The target is a DUF6879 domain-containing protein from Pseudonocardiaceae.

Target sequence: MLEHLIGDAWSDALRDFQHSAWRWEAQGVYREPEEQEALRQFLAGDEPDLSFMRGWWATVETNVKAGKRYGRIRVLTEPLTDYLRFELSFTQHNIDAGEDIRVMTLDRARELDLPEQDFWLLDDELAAVMHFDENGFRYADAVTSPQDVERFREIRDRAWKDAVPFREYFASR

Starting minibinder sequence: MAEVIELLEEFLAYLKREAEERGSVRAEYSYDQVLAYYKYVKREGATLEEVIFFFHYNLQEAVSGDEAARLVKEFLRRRS

The structures and binding effects described here, however plausible, are computed predictions and have not been measured.

The mutation A69R appears, in the prediction, to impair binding to the target severely. Ala69, in the binder's fourth helix, has no lasting partner on the target, and the mutant cannot be placed on the target reliably. No lost contact accounts for the result, and the starting design remains the parent sequence, the one on which the next mutant is built.

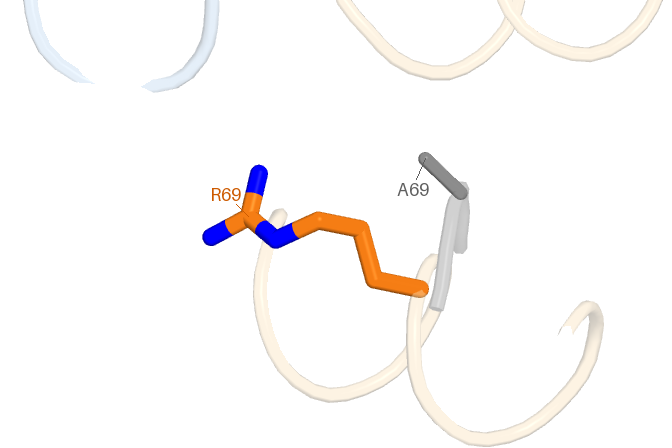
The binder's A69R site, with the old side chain in gray and the new one in orange; target residues, blue where drawn, are too distant to appear here. The close-ups each come from a single predicted structure, whose polar contacts are dashed; some don't hold up in repeat predictions, and the text doesn't count them.

Introducing Y37R is predicted to lower binding sharply. Tyr37, in the binder's second helix, rests against Pro33 of the target, whereas the arginine mutant has no well-defined binding mode. Aromatic rings stack well on proline, and a flexible, charged side chain is probably a poor substitute for that flat surface. Tyr37 is retained.

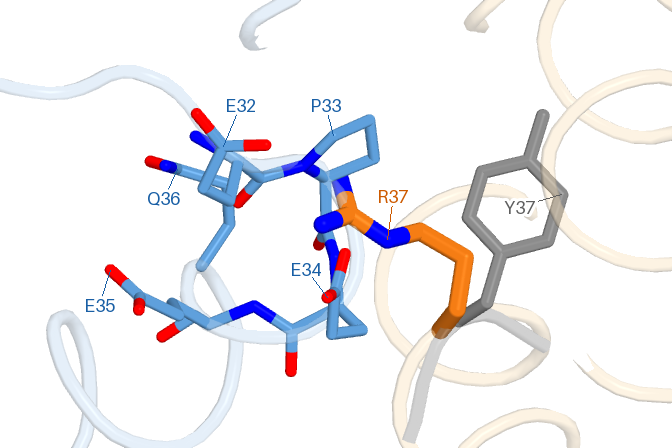
Y37R overlaid on the parent's pose, beside target residues Glu32, Pro33, Glu34, Glu35 and Gln36.

The predicted effect of E50S together with N58W is strongly detrimental. Both positions lie in the binder's third helix, where Glu50 grazes the target's Asn135 and Asn58 only just reaches its Glu32, Glu34 and Phe137. The double mutant yields no dependable complex. A bulky indole may be ill suited to a site beside two carboxylates, but the loss cannot be assigned to either mutation alone, and neither is kept.

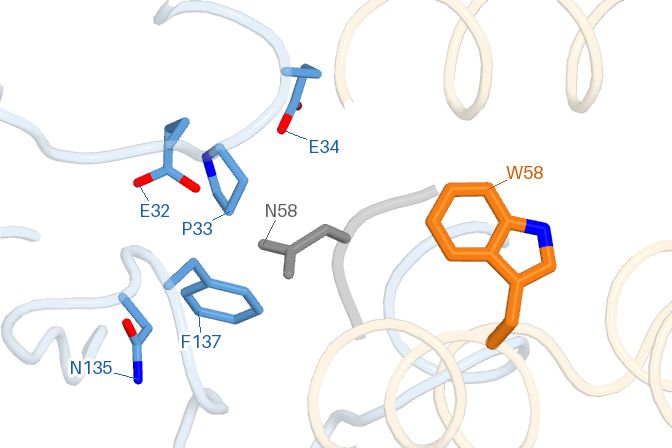
N58W overlaid on the parent's pose, with target residues Glu32, Pro33, Glu34, Asn135 and Phe137.

L59M appears to weaken modelled binding drastically. Leu59, in the binder's third helix, does not consistently touch the target, and the position of the mutant on the target is uncertain. The contacts offer no explanation, although the branched leucine may matter to the binder's own packing. The mutation is dropped.

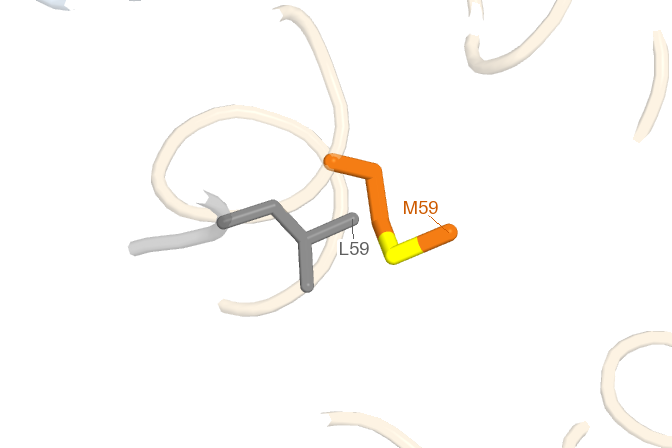
L59M overlaid on the parent's pose, with no target residue near enough to be drawn.

Introducing F53H is expected to lower binding. Phe53, in the same helix, lies against the target's Arg138, while the histidine mutant settles into no convincing complex. The smaller, more polar ring probably offers a poorer surface for the long arginine side chain, and the parent sequence keeps Phe53.

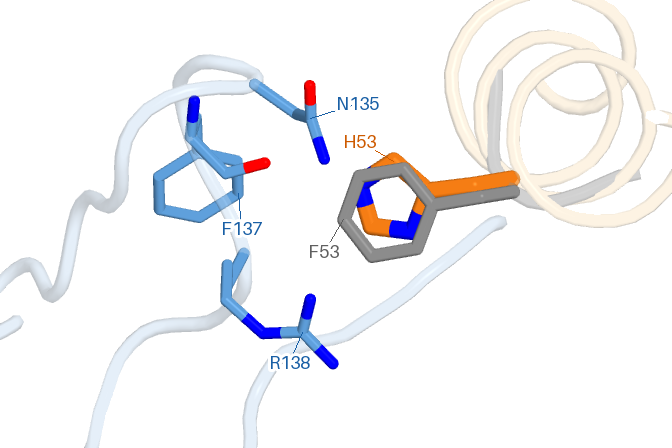
F53H overlaid on the parent's pose, with target residues Asn135, Phe137 and Arg138.

The effect of N58K on modelled binding is highly favorable. Where the binder's short, neutral Asn58 makes only marginal contact, Lys58 forms salt bridges with both Glu32 and Glu34 of the target. Lysine brings extra reach and a positive charge to this acidic patch, which most likely explains the gain. This mutant becomes the parent sequence.

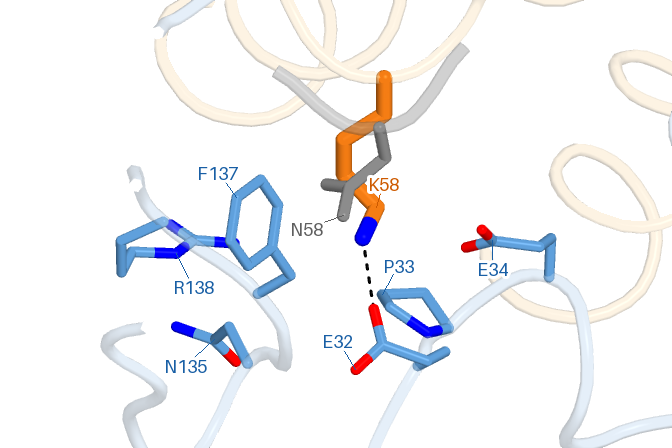
N58K among target residues Glu32, Pro33, Glu34, Asn135, Phe137 and Arg138.

D66M appears to impair computed binding. Asp66, in the binder's fourth helix, lies near the like-charged Asp8 of the target in the starting design, so removing its charge might seem helpful. In the current parent sequence, however, it has no consistent partner on the target, and methionine finds none either. The contacts leave the decline unexplained, and Asp66 stays.

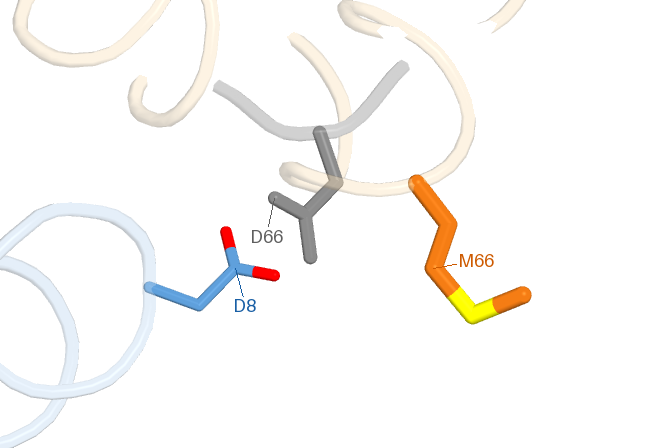
D66M shown with Asp8 of the target.

Introducing Y40F is predicted to leave binding essentially intact. In the binder's second helix, phenylalanine lies against the target's Pro33 and Gln36 just as tyrosine does. This suggests that the ring supplies the contact and the hydroxyl adds little. With no clear advantage to the mutation, the parent sequence keeps Tyr40.

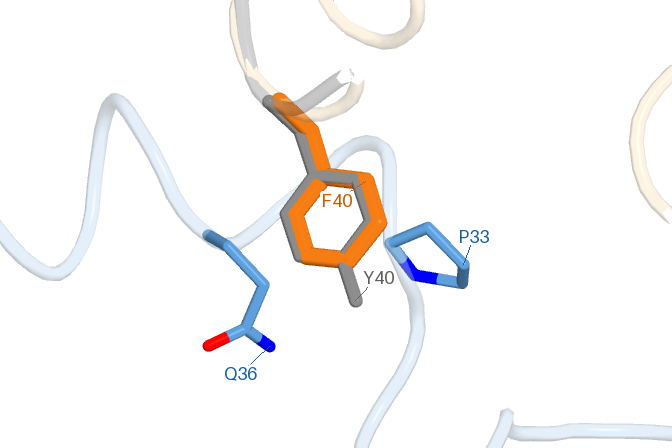
Y40F next to target residues Pro33 and Gln36.

The computed effect of D32W on binding is detrimental. Asp32, also in the binder's second helix, sits against the target's Ser51 and forms a salt bridge with its Arg54. Tryptophan preserves the Ser51 contact but gives up the charge pair. Elsewhere, the binder's Gln60 gains a backbone hydrogen bond with the target's Ser11, while the binder's Asp66 comes close to the target's similarly charged Asp12. The missing salt bridge is the simplest explanation for the decline, and the mutation is discarded.

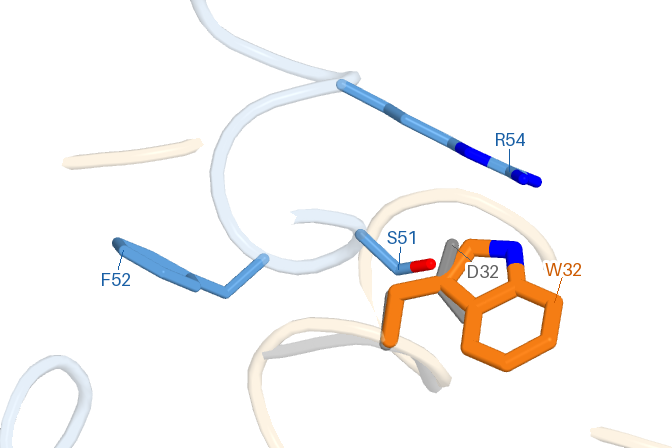
D32W with target residues Ser51, Phe52 and Arg54.

Y57T and S64L together appear to improve predicted binding. Tyr57, in the binder's third helix, lies over the target's Ile6 and Gly7. The smaller threonine instead forms a hydrogen bond to the Gly7 backbone and nestles against the target's Trp10 and Phe137, while the binder's Phe53 picks up contact with Ile6. In the binder loop that follows, Ser64 scarcely reaches the target's Asp8, whereas leucine meets its Ser11, Leu14 and Thr59. A closer fit at one site and more buried nonpolar surface at the other could both contribute, and this mutant does not separate them. Both mutations enter the parent sequence.

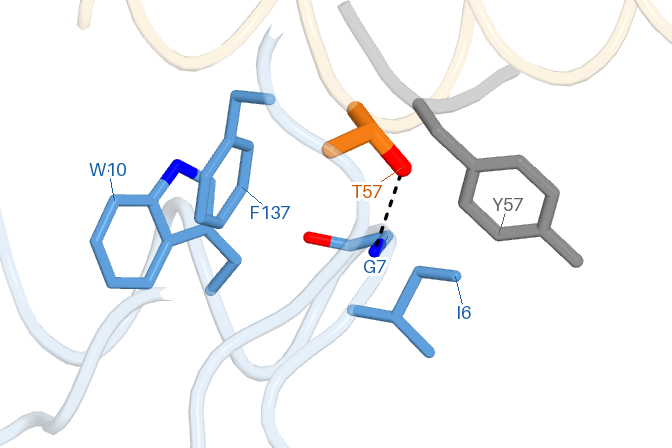
Y57T with target residues Ile6, Gly7, Trp10 and Phe137.

Introducing E50T leaves modelled binding about the same. The binder's Glu50 only brushes Asn135 of the target, and threonine makes no lasting contact, so little seems to be at stake in this complex. That tolerance hints that N58W is the more damaging half of the earlier pair, although both the replacement and the background differ here. Glu50 is left in place.

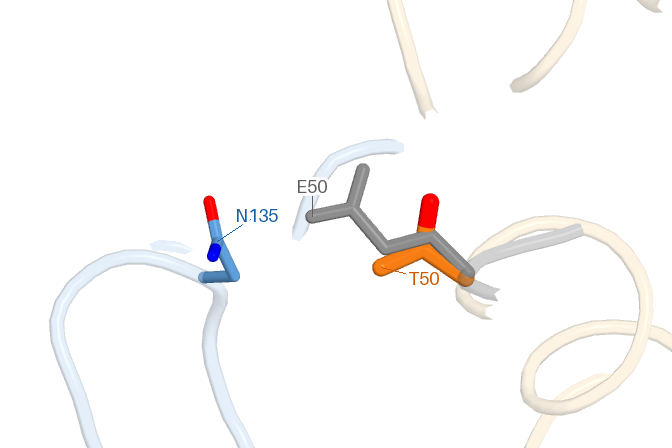
E50T near Asn135 of the target.

The predicted effect of A69R, made on the current parent sequence, is favorable. The binder's Ala69 still has no steady partner, but Arg69 now forms salt bridges with the target's Asp8 and Asp12. It also lies against Asp8 and makes hydrogen bonds to that residue's backbone and to the target's Ser11. These interactions presumably outweigh the nearby positive charge of the target's Arg15, and the mutation is carried forward.

The same mutation is strongly disfavored in the starting design. One interpretation is that the intervening changes at binder positions 57, 58 and 64 seat the binder so that arginine can use this acidic site. A mutation rejected in one background can therefore be worth revisiting in another.

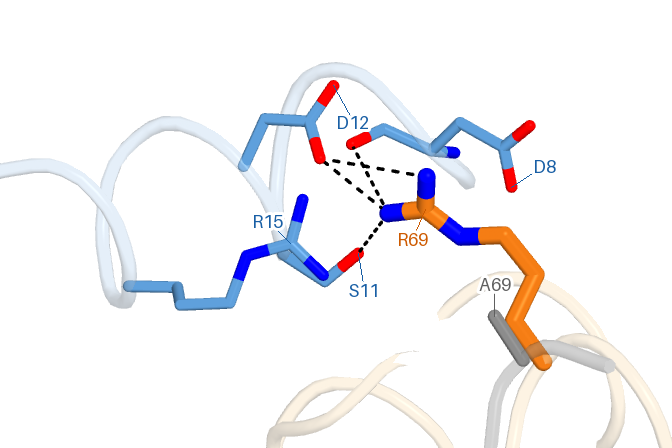
A69R with target residues Asp8, Ser11, Asp12 and Arg15.

Q33V appears to improve computed binding. Gln33, in the binder's second helix, only skims the target's Glu34 and Phe52, whereas valine fits against Phe52. A compact nonpolar side chain probably suits this aromatic neighbor better than an amide does. Although the binder's Leu64 loses touch with the target's Thr59, the mutant becomes the parent sequence.

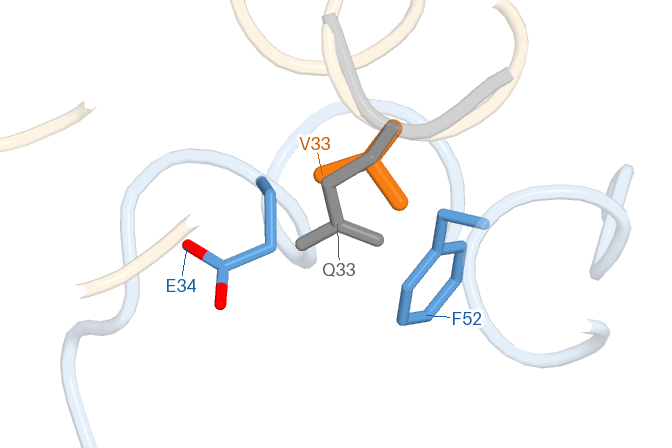
Q33V with target residues Glu34 and Phe52.

Introducing Y40G and R69H together is expected to lower binding. Glycine removes the ring that covers the target's Pro33 and Gln36. Histidine still touches the target's Asp8 and forms hydrogen bonds with its Ser11 and Arg15, but the salt bridges to Asp8 and Asp12 are gone. The binder's Ala36 also parts from the target's Glu34, and the binder's Gln60 loses its hydrogen bonds to Asp8 and Ser11, although Leu64 regains the target's Thr59. Either the lost ring or the lost charge could be responsible, and neither mutation is kept.

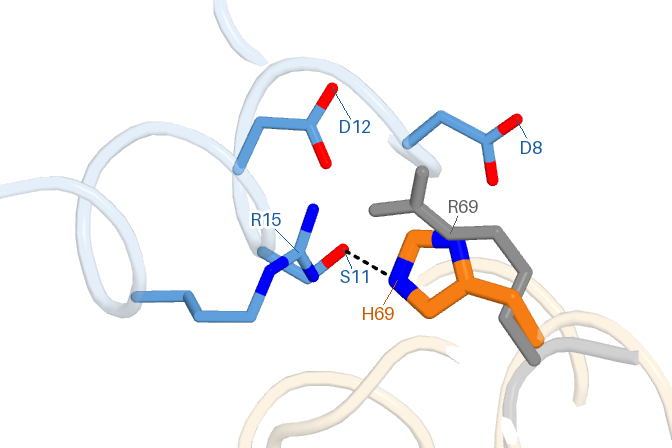
R69H with target residues Asp8, Ser11, Asp12 and Arg15.

The modelled effect of L64S on binding is detrimental. The binder's Leu64 leans on the target's Ser11 and Leu14, and restoring serine abolishes these contacts, while the binder's Thr57 gains one with the target's Ile6. This single reversion indicates that leucine contributes in its own right, probably by burying nonpolar surface, though it leaves the share of Y57T unknown. Leu64 is retained.

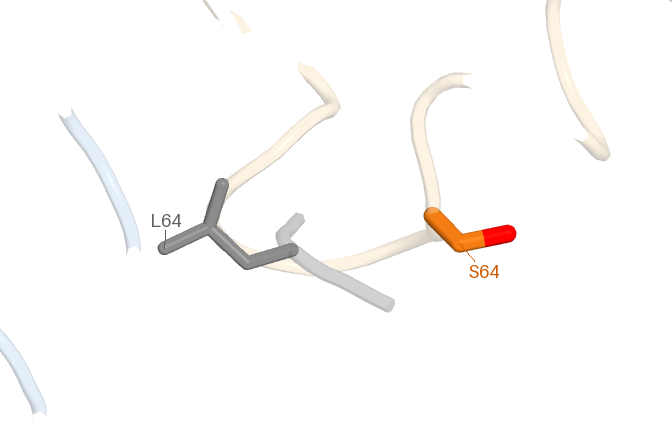
L64S with the parent overlaid on the mutant's pose and no target residue near enough to be drawn.

The best design overall carries Q33V, Y57T, N58K, S64L and A69R. It is predicted to bind far better than the starting design, and its interface is modelled with confidence.

Final sequence: MAEVIELLEEFLAYLKREAEERGSVRAEYSYDVVLAYYKYVKREGATLEEVIFFFHTKLQEAVLGDEARRLVKEFLRRRS

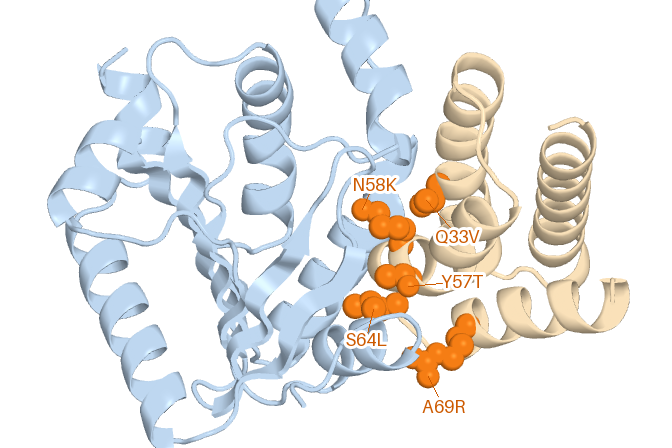
The final complex, with the target in pale blue, the binder in pale orange and the side chains that differ from the start as orange spheres.

The predictions favor a binder that meets this target with its second and third helices, the following loop and the start of the fourth helix, matching charge to charge. Lysine at binder position 58 pairs with the target's Glu32 and Glu34, and aspartate at position 32 with the target's Arg54. Arginine at position 69 suits the target's Asp8 and Asp12, but helps only in the background containing Thr57, Lys58 and Leu64.

Between these charges, the models prefer close nonpolar contact: aromatic rings at binder positions 37 and 40 over the target's Pro33, phenylalanine at 53 against its Ile6 and Arg138, valine at 33 against its Phe52, and leucine at 64 against its Leu14. Threonine at 57 fits beside the target's Trp10 and Phe137, although it is never tested alone. Position 40 tolerates phenylalanine and position 50 threonine, but Glu50 pairs with the target's Arg138 in the final complex and may matter more there. The predictions disfavor trading a salt bridge for bulk, putting charged or polar side chains at 37, 53 or 64, and substituting methionine for Leu59 or Asp66, even where those residues seem to have no part in the interface.